# Editing a nanobody against ClpS

The target is the ATP-dependent Clp protease adaptor ClpS from Actinomycetota.

Target sequence: MAATKRGPARESAPATQRKNRTEPPYNVLLHNDWSNSMTRVVLVLRRVVPGMTFARATGIMLEAHTRGKSVVKSCHRELAELYEERLEAEGLTASVERA

Starting nanobody, numbered sequentially rather than by an antibody scheme: QVQLQESGGGLVQAGGSLRLSCAASGRLFSRSVMGWYRQAPGKEREFVATIDSDGDTDYADSVKGRFTISRDNAKNTVYLQMNSLKPEDTAVYYCAAVNFQYSRGGGLLSGATLYWGQGTQVTVSS

Here is the predicted structure of the unmutated complex.
């Protein structure tokens, strides 16, 4: 399976039930990517996302592997776009969509 | 190399509890990330819970507050305590291990290996 960036077609289920800020939250999605090792995906997630534990990063990686995508974080749009940019700068396939 | 065997599944009424165990044959690497996943009929395998080598945990929103993952490295075993079970929890539950490789200096290396167990059926009746 070739490494491709998948556009936002629909949102996956939100990872959190926390109260939204003043605007609707956005989901940062990690997409399955055959060109990056499991170890690299986990390391990138932990470097890019503050507070990312080894457990959570591994869970996200495995969910993307098994289901094609996983929610990395839910936050307001500008910050979600920053995370998308940082993940893609490290070679991962990411997108942003409204939660 | 590493084989994972789940146990503790069965039939239980809604509101009940079950405790799943996952025993590793061979060496359970204390630096592995352990997890539970489940697959209901006609659905994709989905995340339930993980526990890493530091003891940090993560849970799917659908099980938070009801399920607890734990590990006993001395027994090479990971557990999933499932309380307040619902019919929607009916699935085959799989244990998973990601065994990471480390350099002599403690840095993560490529070559992580993913292991899956054979699964144990959990059926929650109303």
């Amino acid at each position: 399976m070739a490494a491709t960036k998948r556009g936002p077609a629909r949102e996956s289920a939100p990872a959190t039930q926390r109260k939204n800020r003043t605007e609707p939250p956005y989901n940062v999605l990690l997409h399955n990517d055959w060109s990056n090792s499991m170890t690299r995906v986990v390391l990138v997630l932990r470097r890019v996302v503050p507070g990312m534990t080894f457990a959570r990063a591994t869970g996200i990686m495995l969910e993307a592997h098994t289901r094609g995508k996983s929610v990395v974080k839910s936050c307001h749009r500008e910050l979600a776009e920053l995370y998308e940019e940082r993940l893609e700068a490290e070679g991962l396939t990411a997108s942003v969509e409204r939660a | 190399q590493v084989q994972l065997q789940e146990s503790g599944g069965g039939l239980v009424q809604a509101g009940g509890s079950l405790r799943l165990s996952c025993a590793a044959s061979g060496r359970l690497f204390s630096r592995s990330v352990m997890g539970w996943y489940r697959q209901a009929p006609g659905k994709e395998r989905e995340f339930v819970a993980t526990i890493d080598s530091d003891g940090d945990t993560d849970y799917a929103d659908s099980v938070k507050g009801r399920f607890t993952i734990s590990r006993d490295n001395a027994k090479n075993t990971v557990y999933l305590q499932m309380n307040s079970l619902k019919p929607e929890d009916t699935a085959v539950y799989y244990c998973a291990a990601v065994n990471f490789q480390y350099s002599r200096g403690g840095g993560l290396l490529s070559g992580a290996t993913l292991y899956w167990g054979q699964g144990t059926q959990v059926t929650v009746s109303s």

All structures and changes in binding described here come from computation, not from measurement.

Step 1. Problem: What follows from editing the binder's Tyr102 to Val, in CDR3? Solution: The edit is predicted to be damaging. Tyrosine only grazes target Phe54, and valine holds no lasting contact with the target. The ring may contribute more than that light touch suggests, perhaps by supporting the loop. The starting sequence remains the working design.

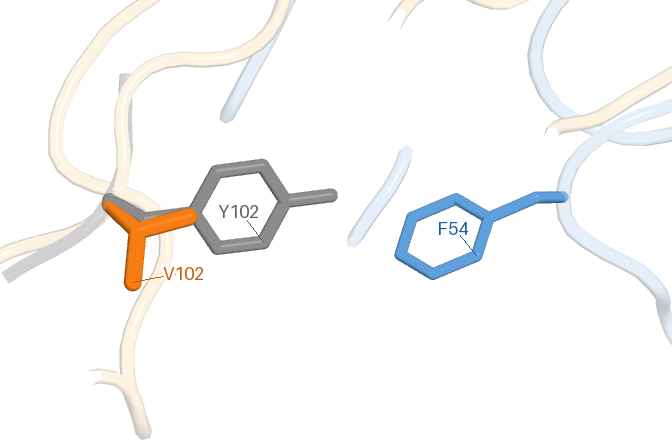
Tyr102 to Val beside target Phe54, with the old side chain in gray, the new one in orange and the target in blue. Each close-up shows one of several predicted models, with close polar atoms joined by dashes; some don't hold up in repeat predictions, and the text doesn't count them.

Step 2. Problem: How does Tyr102 to Ile fare at the same CDR3 site? Solution: The modelled interaction gets weaker. With isoleucine in place of the ring that brushes target Phe54, the binder cannot be placed reliably, so there are no new contacts to interpret. Tyr102 stays.

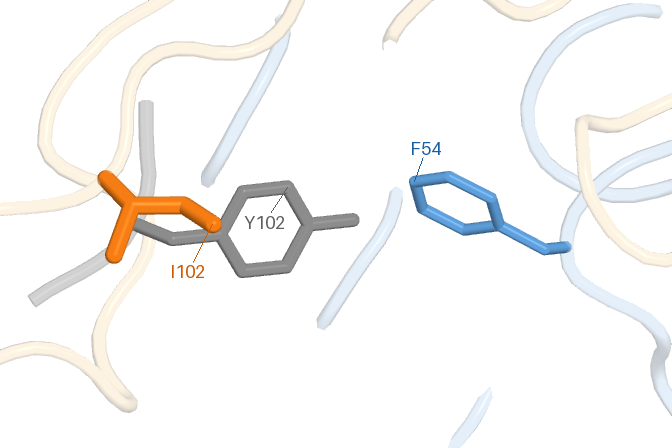
Tyr102 to Ile, shown with target Phe54.

Step 3. Problem: In the binder's CDR1, what is the effect of Arg31 to Met? Solution: It is expected to hurt, and is dropped. The edit removes a positive charge, but neither side chain keeps in touch with the target, so the contacts do not explain the result.

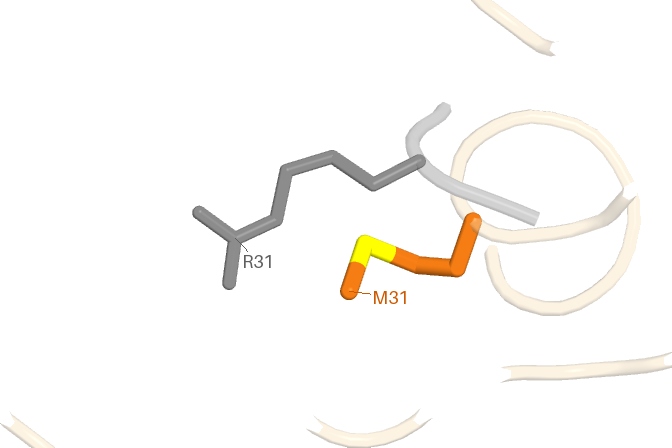
Arg31 to Met, with no target residue near enough to draw.

Step 4. Problem: What happens when the binder's CDR3 takes the edit Leu108 to Ala? Solution: The design is less likely to bind, by the model. Leucine rests against target Leu43 and Phe54, a hydrophobic patch that alanine appears too short to reach. New backbone hydrogen bonds, from binder Arg45 to target Thr66 and binder Ala112 to target Thr39, do not make up the difference. Leu108 is retained.

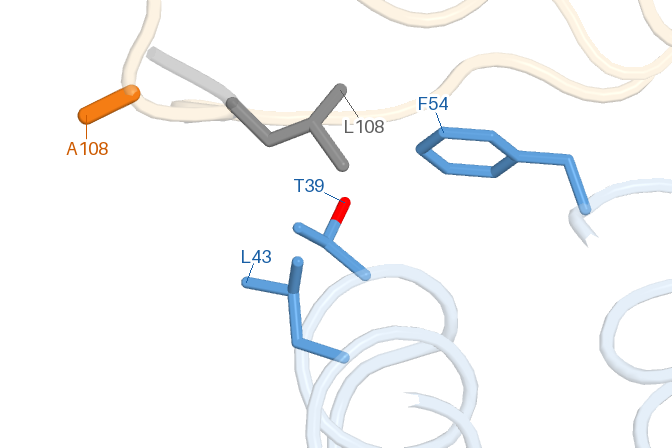
Leu108 to Ala, with target Thr39, Leu43 and Phe54.

Step 5. Problem: How does the binder respond to Thr57 to Gln in CDR2? Solution: This edit is predicted to be damaging and is set aside. Both residues merely skim target Ala55, and the backbone of binder Arg45 gains a hydrogen bond to target Thr66. These contacts offer no clear cause for the decline.

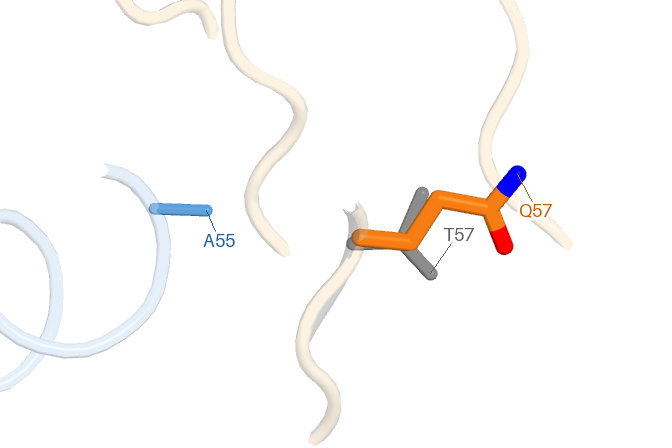
Thr57 to Gln, beside target Ala55.

Step 6. Problem: What does Ala112 to Val do in the binder's CDR3? Solution: The modelled interaction gets much weaker. Alanine sits against target Met38, whereas the valine variant has no trustworthy placement. One reading is that the space beside this target helix fits a methyl group but not a branched side chain. The working design keeps alanine.

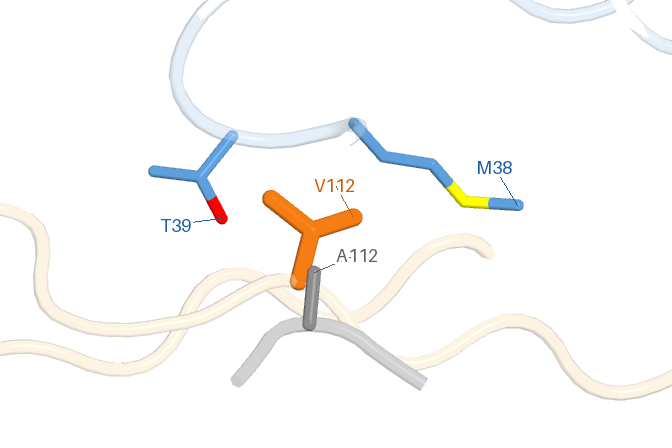
Ala112 to Val, with target Met38 and Thr39.

Step 7. Problem: What is the outcome of Tyr102 to Leu in the binder's CDR3? Solution: It is expected to hurt badly and is discarded. The ring that grazes target Phe54 is gone, and the binding geometry becomes uncertain. Valine, isoleucine and leucine all fall short, suggesting that hydrophobicity cannot replace tyrosine's ring or hydroxyl, though the contacts do not show why leucine fares worst.

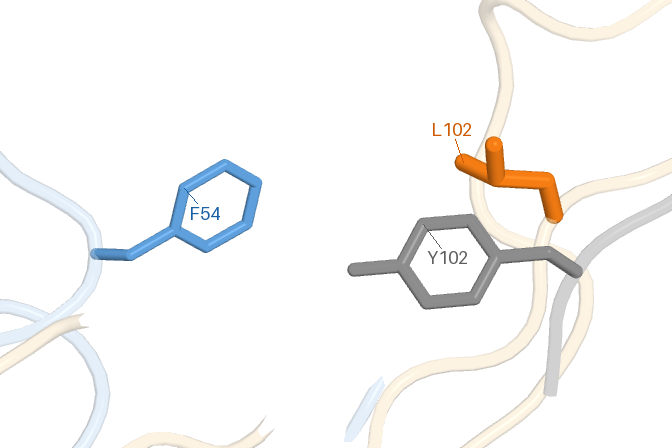
Tyr102 to Leu, next to target Phe54.

Step 8. Problem: How does Leu108 to Met, in the binder's CDR3, compare with the working design? Solution: By the model, it is less likely to bind. Methionine is hydrophobic, yet it does not maintain leucine's contacts with target Leu43 and Phe54. The backbone hydrogen bonds of step 4 reappear, again without a rescue. Taken with alanine, this suggests that the patch prefers leucine's branched shape, and Leu108 stays.

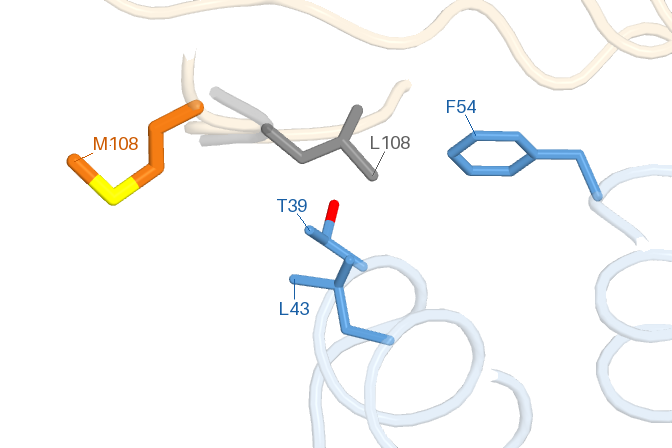
Leu108 to Met, with target Thr39, Leu43 and Phe54.

Step 9. Problem: In the binder's CDR2, what comes of Asp52 to Ser? Solution: The edit is predicted to be severely damaging and is not kept. Aspartate lies against target Phe54 and Ala55 and hydrogen-bonds to the Ala55 backbone. Serine is shorter and uncharged and may not reproduce that fit, but its modelled complex is too uncertain to tell.

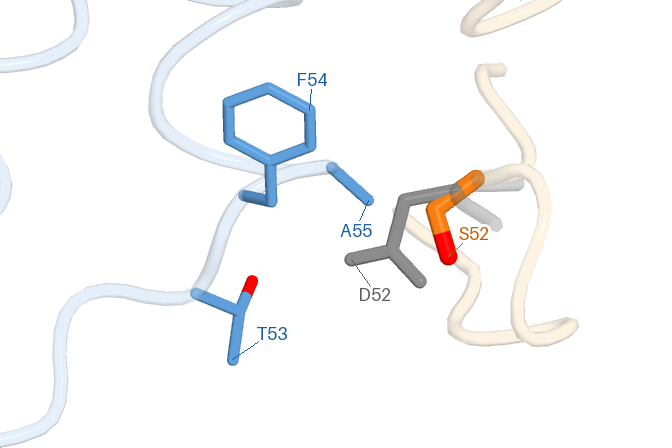
Asp52 to Ser, with target Thr53, Phe54 and Ala55.

Step 10. Problem: What does reversing the charge there, Asp52 to Lys, produce? Solution: The design is far less likely to bind, by the model. No dependable arrangement replaces aspartate's contacts with target Phe54 and Ala55. Since both a small neutral residue and a long positive one do poorly, the site plausibly favors a compact carboxylate, which can pair with exposed backbone amides. Asp52 remains.

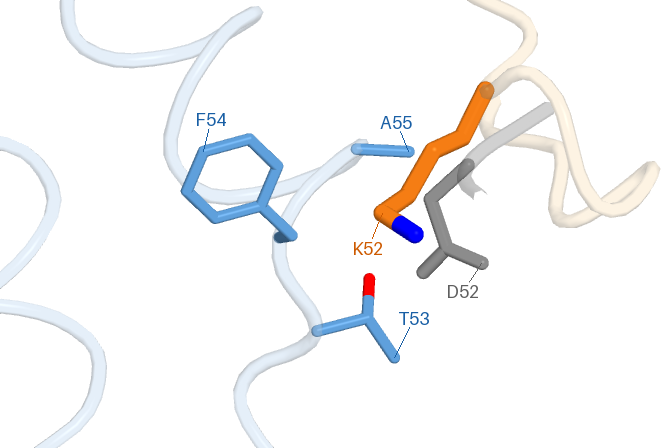
Asp52 to Lys, with target Thr53, Phe54 and Ala55.

Step 11. Problem: What is the effect of Leu114 to Tyr, late in the binder's CDR3? Solution: It is predicted to be advantageous. Tyrosine preserves leucine's packing against target Met38 and Leu62, and also touches and hydrogen-bonds to target His65. A polar group may suit this spot better than hydrocarbon alone. Elsewhere, binder Leu108 gains contact with target Thr39, and binder Trp116 with target Leu62. Binder Glu46 stops packing against target Arg67, and binder Asp52 loses its hydrogen bond to the target Ala55 backbone. Tyr114 enters the working design.

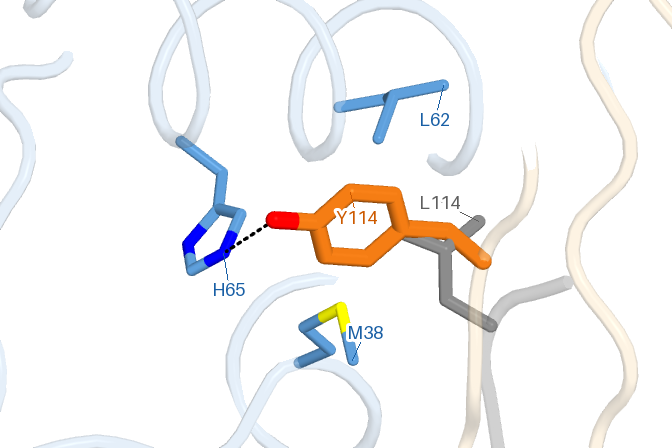
Leu114 to Tyr, with target Met38, Leu62 and His65.

Step 12. Problem: How does Ser110 to Asp fare in the binder's CDR3? Solution: The modelled interaction gets stronger. Serine makes only glancing contact with target Ser37 and Thr39, while aspartate forms a hydrogen bond to Ser37, in a target loop. The carboxylate reaches farther and readily accepts hydrogen bonds, which probably accounts for the gain. Asp110 is carried forward alongside Tyr114.

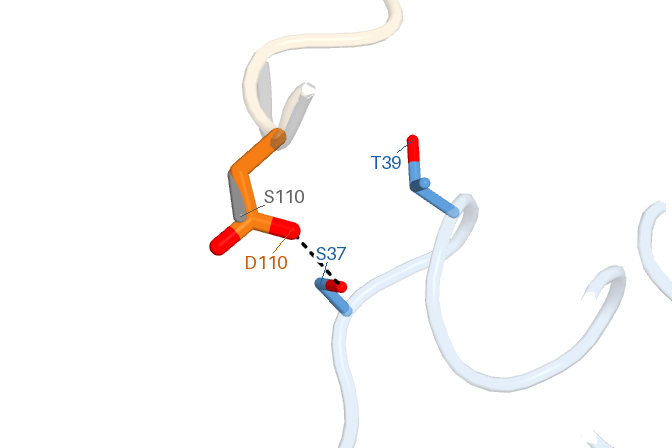
Ser110 to Asp, with target Ser37 and Thr39.

Step 13. Problem: What happens with Leu109 to Gln, next door in the binder's CDR3? Solution: The edit is predicted to be tolerated, with little net change. Either residue hydrogen-bonds to target Thr39 through its own backbone, which may be why the side chain matters little. Binder Phe47 picks up contact with target Glu63 as binder Leu108 loses contact with target Thr39. The working design keeps Leu109.

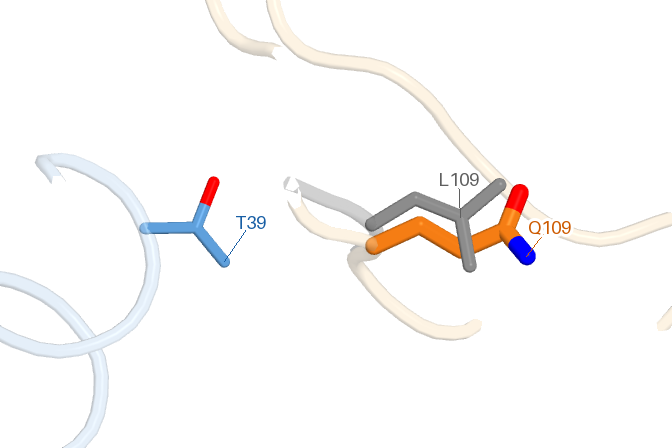
Leu109 to Gln, beside target Thr39.

Step 14. Problem: In the binder's CDR3, what follows from Tyr114 to Thr? Solution: The modelled interaction stays about as strong. Threonine still meets target Leu62 but gives up Met38 and His65, while binder Asp52 recovers its hydrogen bond to the target Ala55 backbone. That recovery may offset the losses, and neither the ring nor the His65 bond appears indispensable. With no clear gain, Tyr114 stays.

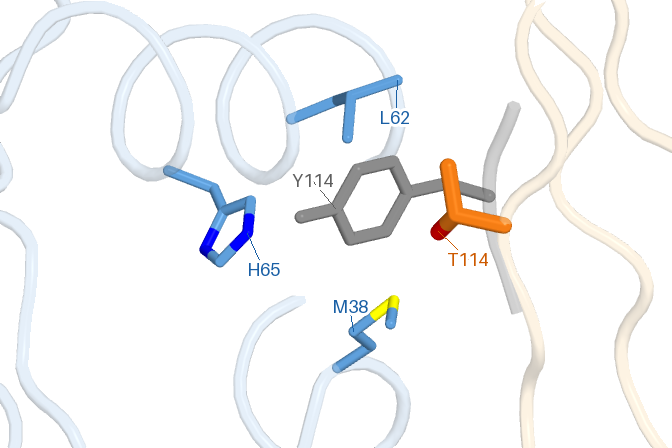
Tyr114 to Thr, with target Met38, Leu62 and His65.

Step 15. Problem: What does Asp58 to Ser do in the binder's CDR2? Solution: It is expected to help. The salt bridge to target Arg56 disappears, but serine still lies against that arginine and now meets target Ala55 too. The backbone of binder Tyr59 gains a hydrogen bond to target Arg56, and binder Phe47 settles against target Glu63. The smaller residue may let the binder sit better along this helix, outweighing the lost charge pair. Ser58 joins the working design.

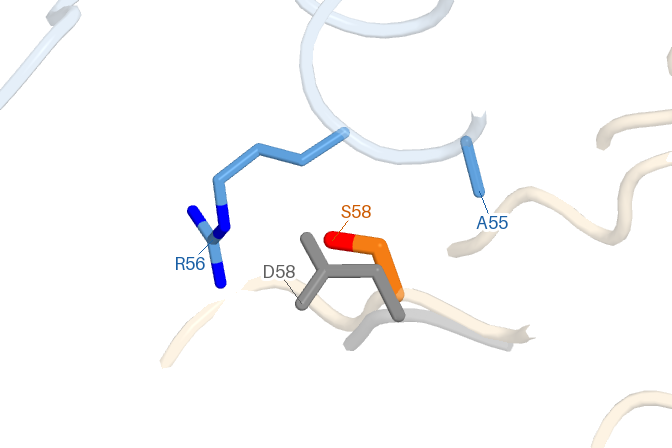
Asp58 to Ser, with target Ala55 and Arg56.

Step 16. Problem: How does the binder respond to Tyr114 to Gln in CDR3? Solution: It is about as likely to bind as before, by the model. Glutamine retains the packing against target Met38 and Leu62 and the hydrogen bond to His65, so its carbon chain and polar tip seem to do much of tyrosine's job. Binder Val98 gains contact with target Leu62, while binder Tyr59 loses its backbone bond to target Arg56. The edit is not adopted.

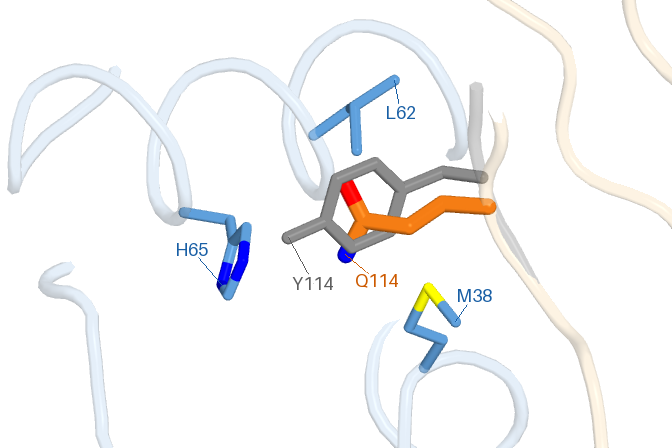
Tyr114 to Gln, with target Met38, Leu62 and His65.

The best design overall combines Asp58 to Ser, Ser110 to Asp and Leu114 to Tyr. It is predicted to be far more favorable than the starting nanobody, and its interface is modelled with confidence.

Final sequence: QVQLQESGGGLVQAGGSLRLSCAASGRLFSRSVMGWYRQAPGKEREFVATIDSDGDTSYADSVKGRFTISRDNAKNTVYLQMNSLKPEDTAVYYCAAVNFQYSRGGGLLDGATYYWGQGTQVTVSS

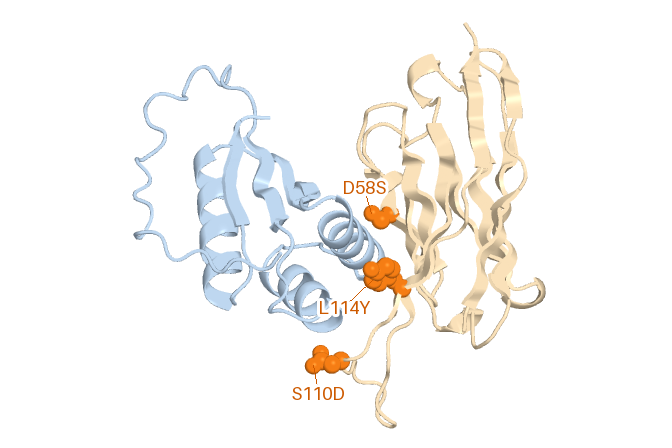
The whole final complex, with the target in pale blue, the binder in pale orange and the side chains that differ from the start as orange spheres.

Against ClpS, the predictions favor a binder that covers the helices with hydrophobic side chains. Binder Val33, Phe100 and Leu108 gather around target Phe54, binder Val98 meets target Thr58 and Met61, and binder Tyr37, Tyr114 and Trp116 surround target Leu62. Polar contacts complete the surface, including binder Glu44 with target Arg67 and binder Thr50 with the target Ala55 backbone. Among these binder positions only 108 and 114 are tested by edits, so the other roles rest on the modelled structure.

Of the binder residues compared, the predictions prefer leucine at 108, a small alanine at 112, aspartate at 52 and 110, and a small neutral serine at 58, even at the cost of a salt bridge. Position 114 does comparably with tyrosine, threonine or glutamine, all of which carry a polar group and reach target Leu62. Position 109 makes its contact through the backbone and accepts leucine or glutamine. The predictions argue against aliphatic replacements for Tyr102, alanine or methionine at 108, valine at 112, and serine or lysine at 52. They also disfavor methionine at 31 and glutamine at 57, so a residue with little or no target contact is not necessarily free to change.